Q: The target is a glutathione S-transferase N-terminal domain-containing protein from Bdellovibrionota, possibly just one domain of it, and the binder is a 90-residue miniprotein.

Target sequence: MKKLELYFFPQCPYCQIVESALRVTGLENSVTYYDIHDEPHRKEELIKMTGRGTVPCLVIDGKPMHESRDIADWLHKYAKEIAHGGDQVSGN

Starting binder: SSFEFPKEFAKYMDEDEIVDFFDALMEFIEKMDIEDFINAMNERDIKWIRYILELADYYEEEAEKKGNKKLLEIAKELKKLLKELLKRLD

Folding the sequences together gives this model.
Amino acid sequence: MKKLELYFFPQCPYCQIVESALRVTGLENSVTYYDIHDEPHRKEELIKMTGRGTVPCLVIDGKPMHESRDIADWLHKYAKEIAHGGDQVSGN
Amino acid sequence: SSFEFPKEFAKYMDEDEIVDFFDALMEFIEKMDIEDFINAMNERDIKWIRYILELADYYEEEAEKKGNKKLLEIAKELKKLLKELLKRLD
Repeated sequence: MKKLELYFFPQCPYCQIVESALRVTGLENSVTYYDIHDEPHRKEELIKMTGRGTVPCLVIDGKPMHESRDIADWLHKYAKEIAHGGDQVSGN
Repeated sequence: SSFEFPKEFAKYMDEDEIVDFFDALMEFIEKMDIEDFINAMNERDIKWIRYILELADYYEEEAEKKGNKKLLEIAKELKKLLKELLKRLD
């Protein structure tokens, strides 16, 4: 399973699209949420990682993805992969 | 509250960014299975949809005043979509 971290703030309209995508796909509890307004050091982390402080940003196994459209599309695909069989190479 | 909701929203986005946001939201709603979206919605989602409808109303008026045809068109389209969505919830 992938490690998912979302950099966001609650009033961000694009962040709300991503949060809706997480609810529709059933992944809302599989994500760690970093509110960059509530925890300003999280914005500094985001800038250091990506060169910019723009949100939403979904970090997938350490790789950042910006743009709510791309994030929502990725979440739908990932949810299908998990539900459809999750036939990633498994050692067991 | 102490914040005027449309004014506070505008602090984060200019009119071109608002157009892009409305477009992104419409694309998201159109790509979903509408029945799945309605069934997954909670009170927070419904409240959010109503807030965006208010925002679209606000920007429709602003676009008309300023002659921003692109914003006017997308605000009207989004309002139509969101009203239909809310109507199905009732």

How does the starting design sit?

A: The binder's second helix lays F21, L25 and F28 along a largely nonpolar strip formed by target P13, Y14, I17, S20 and A21. Binder F9 and M13 cover the P13 end, M32 and F37 meet target V24, and W48 rests on target Q16 and I17. Around the edge, binder D20, D23 and E27 form salt bridges with target R69, and binder D45 pairs with target R23.

All structures and effects here are computed rather than measured, with each outcome drawn from a comparison of predicted interfaces. Each step mutates the parent, meaning the best binder so far.

Q: Suppose I claim that M13->W with M32->V would impair predicted recognition of the target. True?

A: Not true; predicted recognition improves greatly. Binder position 13, in a loop, still packs against target P13 and Y14, and position 32 still meets target V24. Tryptophan may offer the proline and tyrosine rings a broader face, while valine makes a compact, less flexible nonpolar contact. Their separate shares are unknown, and both enter the new parent.

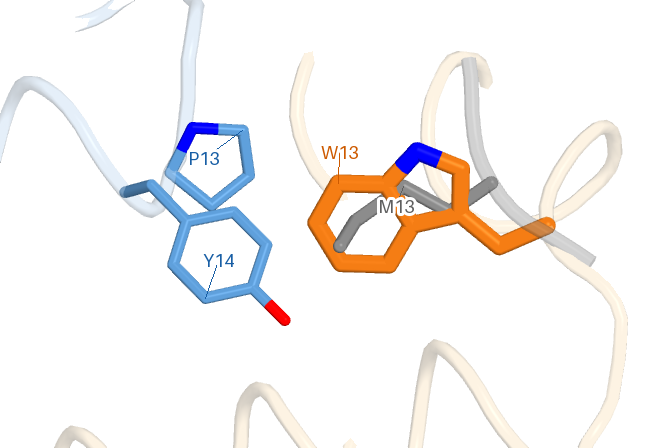
M13->W beside target P13 and Y14, with the old side chain in gray, the new one in orange and target residues in blue. Throughout, dashed lines are the polar contacts of just the one model drawn; some don't hold up in repeat predictions, and the text doesn't count them.

Q: What's the predicted binding outcome of P6->W?

A: No meaningful shift. Neither residue keeps steady contact with the target from this spot in the binder's first helix. Elsewhere, binder N42 gains packing on target R23 and binder E27 loses packing on target R69. The parent stays.

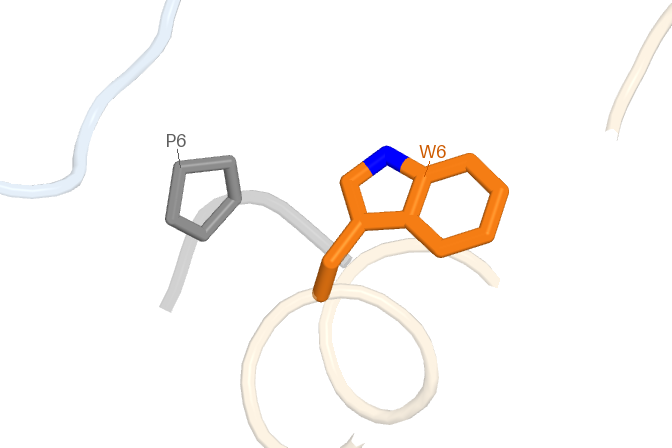
P6->W, with the old binder laid onto the new pose and no target residue near enough to draw.

Q: What happens to modelled binding if we go with F5->V and D20->Y?

A: It gets much weaker, and the binder's placement becomes uncertain. In the parent, binder F5 covers target Q11, C12 and P13, while binder D20 hydrogen-bonds to target Y14 and pairs with R69. Valine has less reach, and tyrosine is bulky and uncharged, so either could be responsible. Both are dropped.

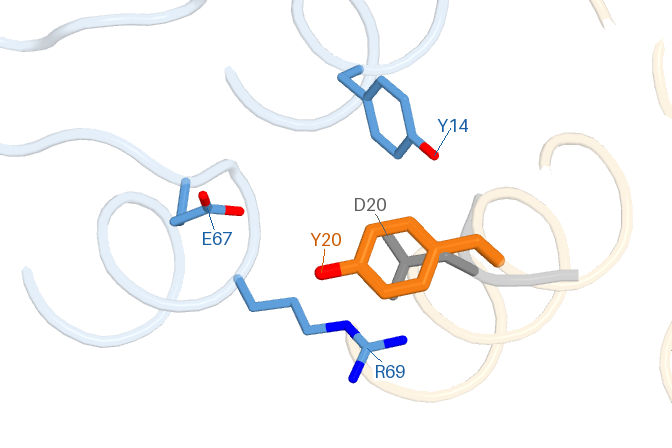
D20->Y with target Y14, E67 and R69.

Q: I'd welcome your opinion on whether W48->F pushes predicted affinity up or down.

A: Up, by a lot. In the binder's fourth helix, tryptophan hydrogen-bonds to target Q16 and packs against Q16 and I17. Phenylalanine gives up that bond and sits on target P13 and Q16. Binder D45 also gains a hydrogen bond to target S20, and binder N42 reaches target R23, so the smaller ring may let this region settle closer. F48 joins the parent.

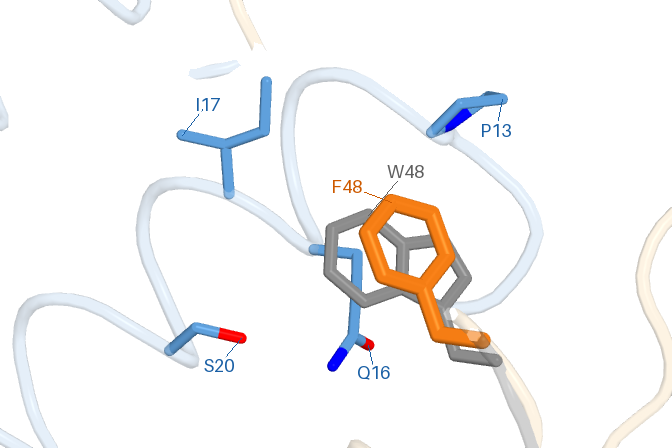
W48->F among target P13, Q16, I17 and S20.

Q: E17->D with R44->L would impair recognition in the model. True?

A: True, modelled recognition is impaired. Binder position 17 only grazes target Y14 with either acid. Binder R44, in the fourth helix, forms a salt bridge with target E19, whereas leucine finds no lasting partner. That loss seems the likelier cause, even though the mutation also removes a positive charge near target R23. Neither is kept.

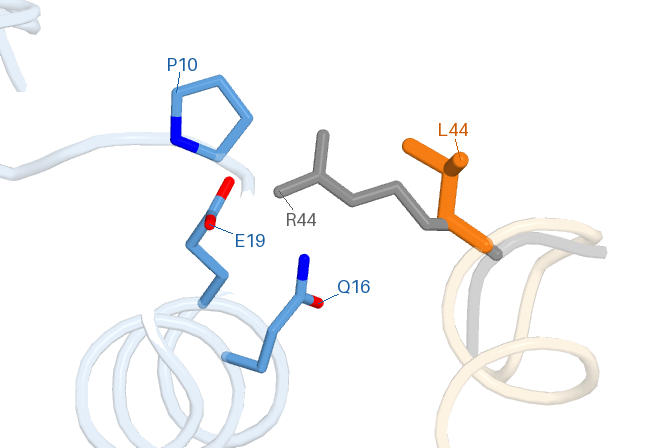
R44->L with target P10, Q16 and E19.

Q: How is binding expected to fare with F5->K and D20->K?

A: There's no meaningful shift. Binder position 5 stops packing on target Q11 and Q16. Binder K20 only brushes target Y14, giving up the aspartate's bonds to Y14 and R69, and binder A24 loses its contact with R69. The contacts don't explain why this costs so little, but evidently neither F5 nor D20 is indispensable. The parent is unchanged.

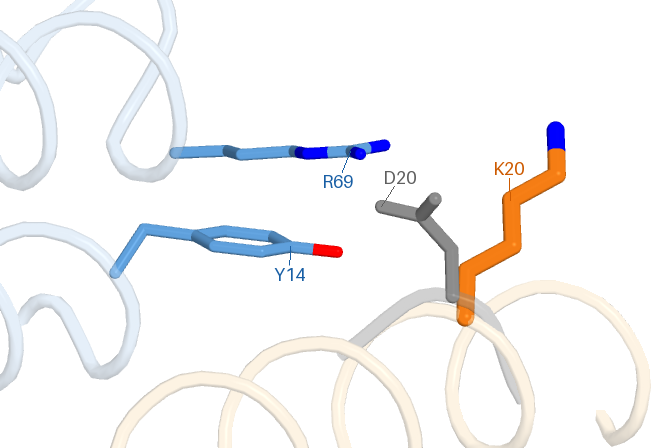
D20->K beside target Y14 and R69.

Q: What happens to predicted binding with F21->Y and D23->G?

A: It gets much weaker. Both lie in the binder's second helix. Y21 keeps the phenylalanine's contacts with target P13, Y14 and I17, but G23 loses the salt bridge to target R69, and binder F48 slips off target P13. The added hydroxyl may suit this nonpolar spot poorly, and glycine tends to loosen helices. The causes can't be separated, and the pair is discarded.

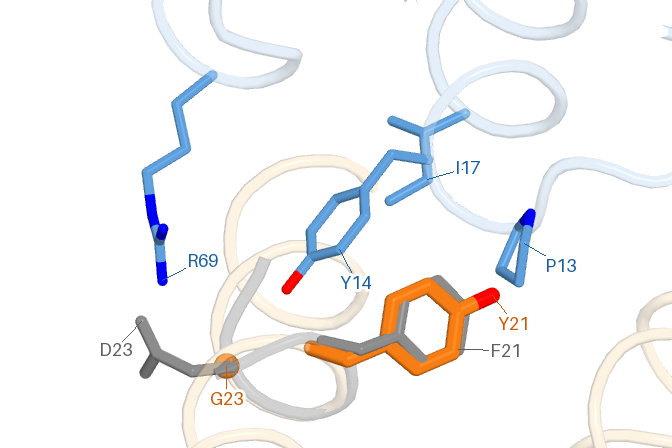
F21->Y and D23->G with target P13, Y14, I17 and R69.

Q: Would you say F5->V with F28->Y pushes computed affinity up or down?

A: Down, sharply. Binder V5 no longer reaches target Q11 and Q16. In the second helix, Y28 keeps target I17 and A21 but trades S20 for A72 and a hydrogen bond to H76, while binder V32 loses target V24. The hydroxyl may draw the ring out of position, though valine at 5 features in both this large drop and an earlier one. The parent stands.

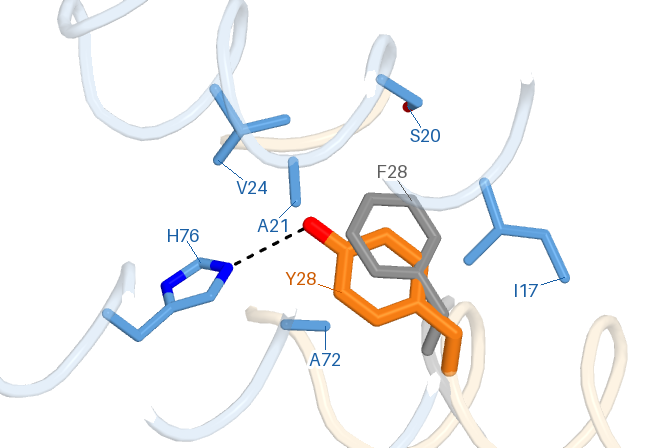
F28->Y among target I17, S20, A21, V24, A72 and H76.

Q: F9->M with D23->A would impair predicted recognition. True?

A: True, it is predicted to suffer. Methionine in the binder's first helix still packs on target P13, but binder A23 can only skim target R69, where aspartate makes a salt bridge. Both steps removing that acid do worse, which suggests it matters, although each includes another mutation. Neither change carries forward.

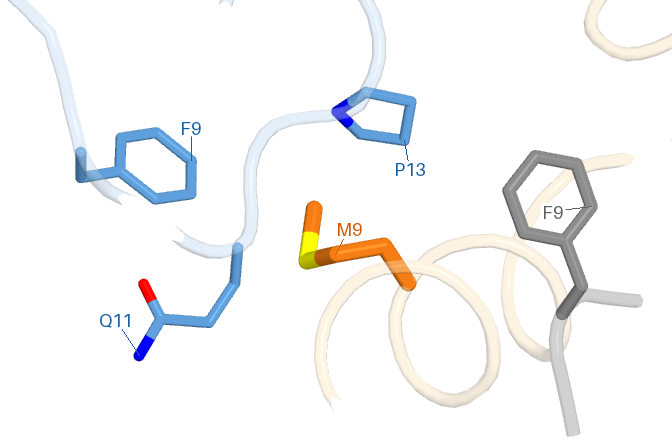
F9->M near target F9, Q11 and P13, with the old binder laid onto the new pose.

Q: What's the modelled binding outcome of W13->M with V32->E?

A: A large reduction, with no reliable placement of the binder. The parent's W13 covers target P13 and Y14, and its V32 touches target V24. The starting design docks with methionine at 13, so I suspect the glutamate, which would put a charge against a nonpolar side chain, though losing the ring may contribute. W13 and V32 remain.

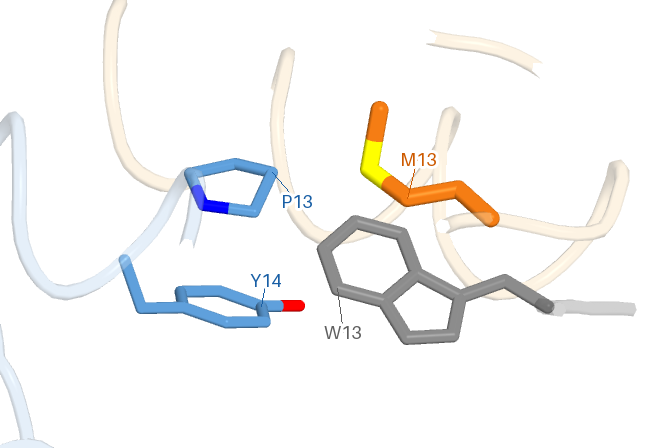
W13->M beside target P13 and Y14.

Q: What happens to predicted binding if we go with E17->Q?

A: Nothing really; it's roughly unchanged. This position in the binder's second helix makes only glancing contact with target Y14 before and after, so its charge seems to matter little. The parent keeps E17.

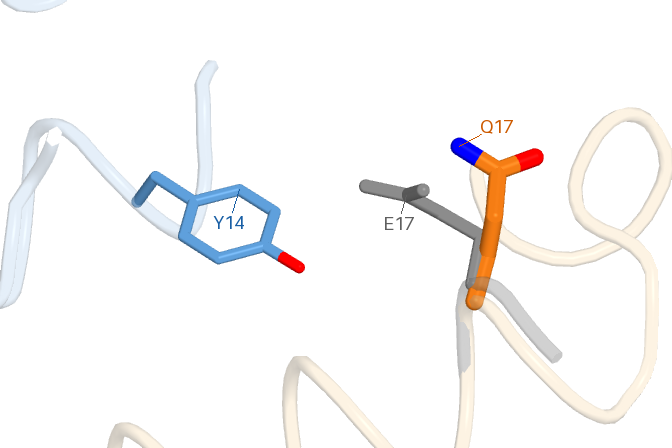
E17->Q next to target Y14.

Q: I'd welcome your view on whether A24->L with D45->G moves expected affinity up or down.

A: Far down, and the model no longer places the binder with confidence. Binder A24 lies against target Y14 and R69, where leucine may be too large. Binder D45 hydrogen-bonds to target Q16 and S20 and pairs with R23, none of which glycine can do through a side chain. Either could be enough, and both are dropped.

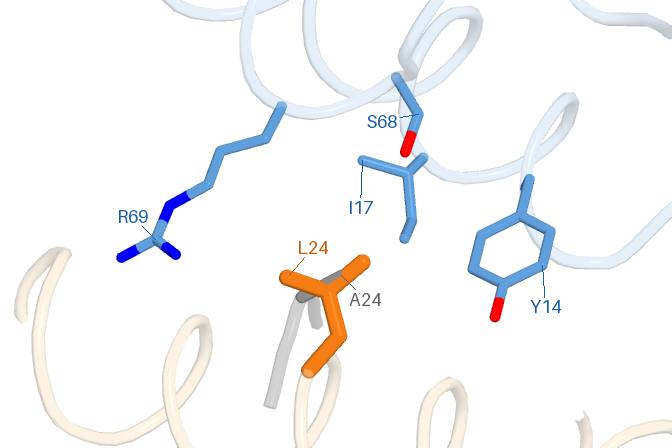
A24->L among target Y14, I17, S68 and R69.

Q: P6->W with Y12->K would impair modelled recognition. True?

A: Not true; modelled recognition improves. Binder P6 hardly meets target Q11, while W6 packs against Q11 and Q16. Binder R44 also gains packing on target P10 and a hydrogen bond to its backbone. Binder position 12 has no stable contact either way. Since P6->W alone was neutral on the earlier parent, the gain may depend on K12, on the smaller F48, or on both. This pair joins the parent.

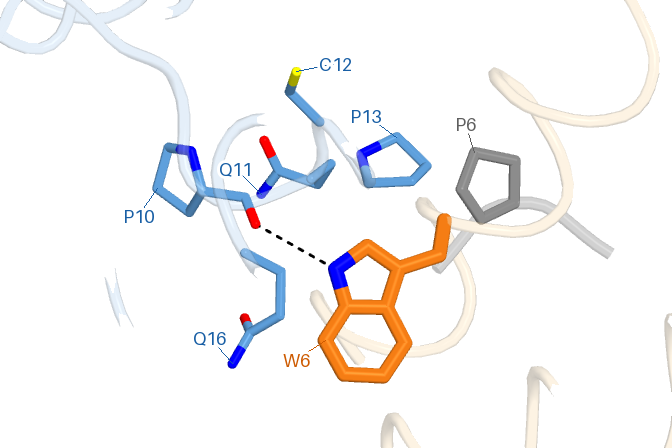
P6->W with target P10, Q11, C12, P13 and Q16.

Q: What binding outcome is predicted for F37->N?

A: A reduction. From the binder's third helix, F37 packs on target S20 and V24, but the small, polar asparagine only grazes V24 and H76. Binder W6 loses target Q11 and binder R44 loses target P10, suggesting that the whole binder shifts. A new salt bridge from binder E35 to target K80 doesn't make up for it, and F37 stays.

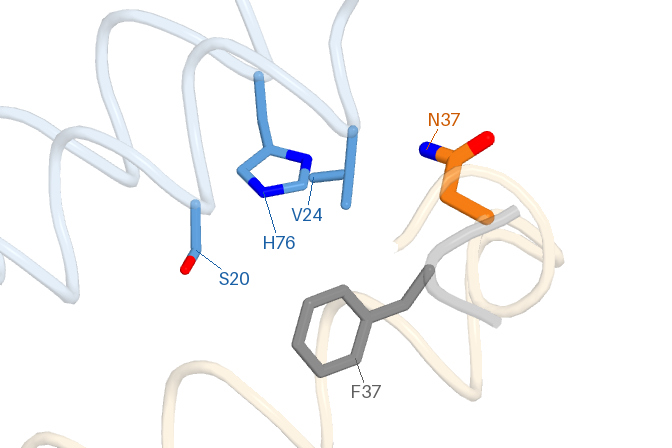
F37->N near target S20, V24 and H76.

Q: And what happens to computed binding with F9->Q and D20->K?

A: It gets weaker. In this parent, binder F9 packs against the target's own F9, Q11 and H37, and glutamine holds none of them. Binder K20 again gives up the bonds to target Y14 and R69. Because K20 was tolerated in another pairing, the missing ring is the likelier cause, though the parent differs. Neither is adopted.

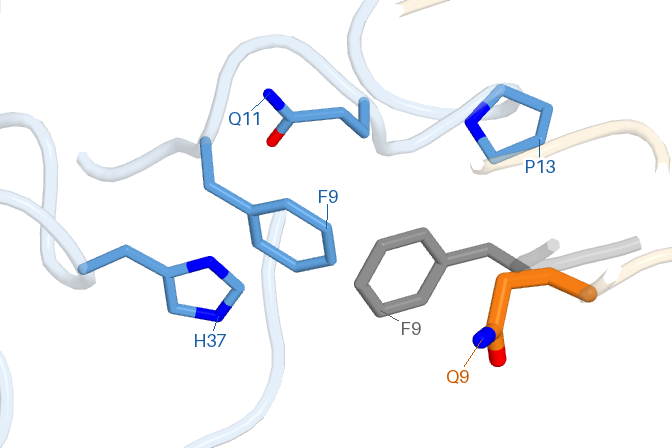
F9->Q with target F9, Q11, P13 and H37.

Q: In your opinion, does F3->K with F28->L push predicted affinity up or down?

A: Down, a long way. Binder position 3 has no regular target contact with either residue. Binder F28 spans target I17, S20, A21 and V24, while leucine reaches only I17 and A21, and binder W6 and R44 lose contacts too. Leucine probably underfills the site, though an effect of K3 on the binder's fold can't be excluded. The parent is retained.

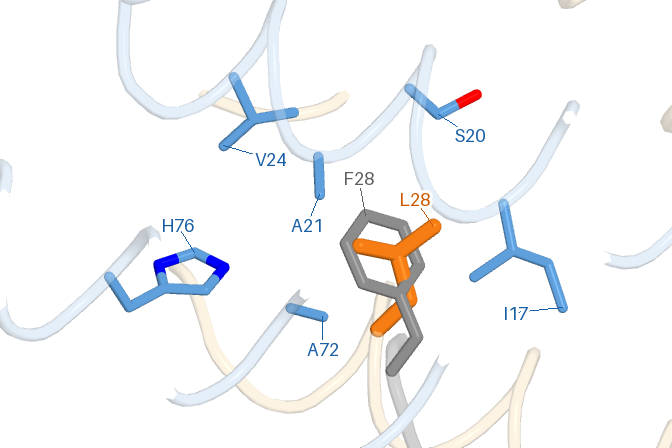
F28->L among target I17, S20, A21, V24, A72 and H76.

Q: Which design comes out best overall?

A: The one carrying P6->W, Y12->K, M13->W, M32->V and W48->F. It is predicted to bind far better than the starting design, with a confidently modelled interface.

Final binder: SSFEFWKEFAKKWDEDEIVDFFDALMEFIEKVDIEDFINAMNERDIKFIRYILELADYYEEEAEKKGNKKLLEIAKELKKLLKELLKRLD

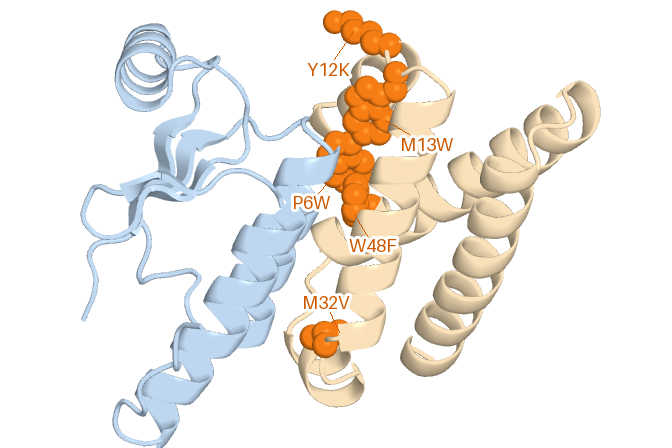
The final complex, with the target in pale blue, the binder in pale orange and side chains that differ from the start as orange spheres.

Q: So what does this target want from a binder?

A: The predictions favor nonpolar cover from target P13 and Y14 through I17 to V24, supplied by binder W13, F21, L25, F28, V32 and F37, with a small A24 against target R69. Binder W6 and F9 extend the aromatic cover around target Q11. The clearest single-mutation lessons are phenylalanine over tryptophan at binder position 48, and phenylalanine over asparagine at 37.

At the rim, they favor acids facing the target's arginines, notably binder D23 by R69 and D45 by R23, with binder R44 reaching target E19 and P10. Binder position 17 tolerates losing its charge, and D20 can be replaced in at least one setting.

The changes to avoid, judging mostly from paired mutations, are valine at binder position 5, polar side chains at 9 or 37, tyrosine at 21 or 28, a smaller residue at 28, bulk at 24, charge at 32, and removing the charges at 23, 44 or 45.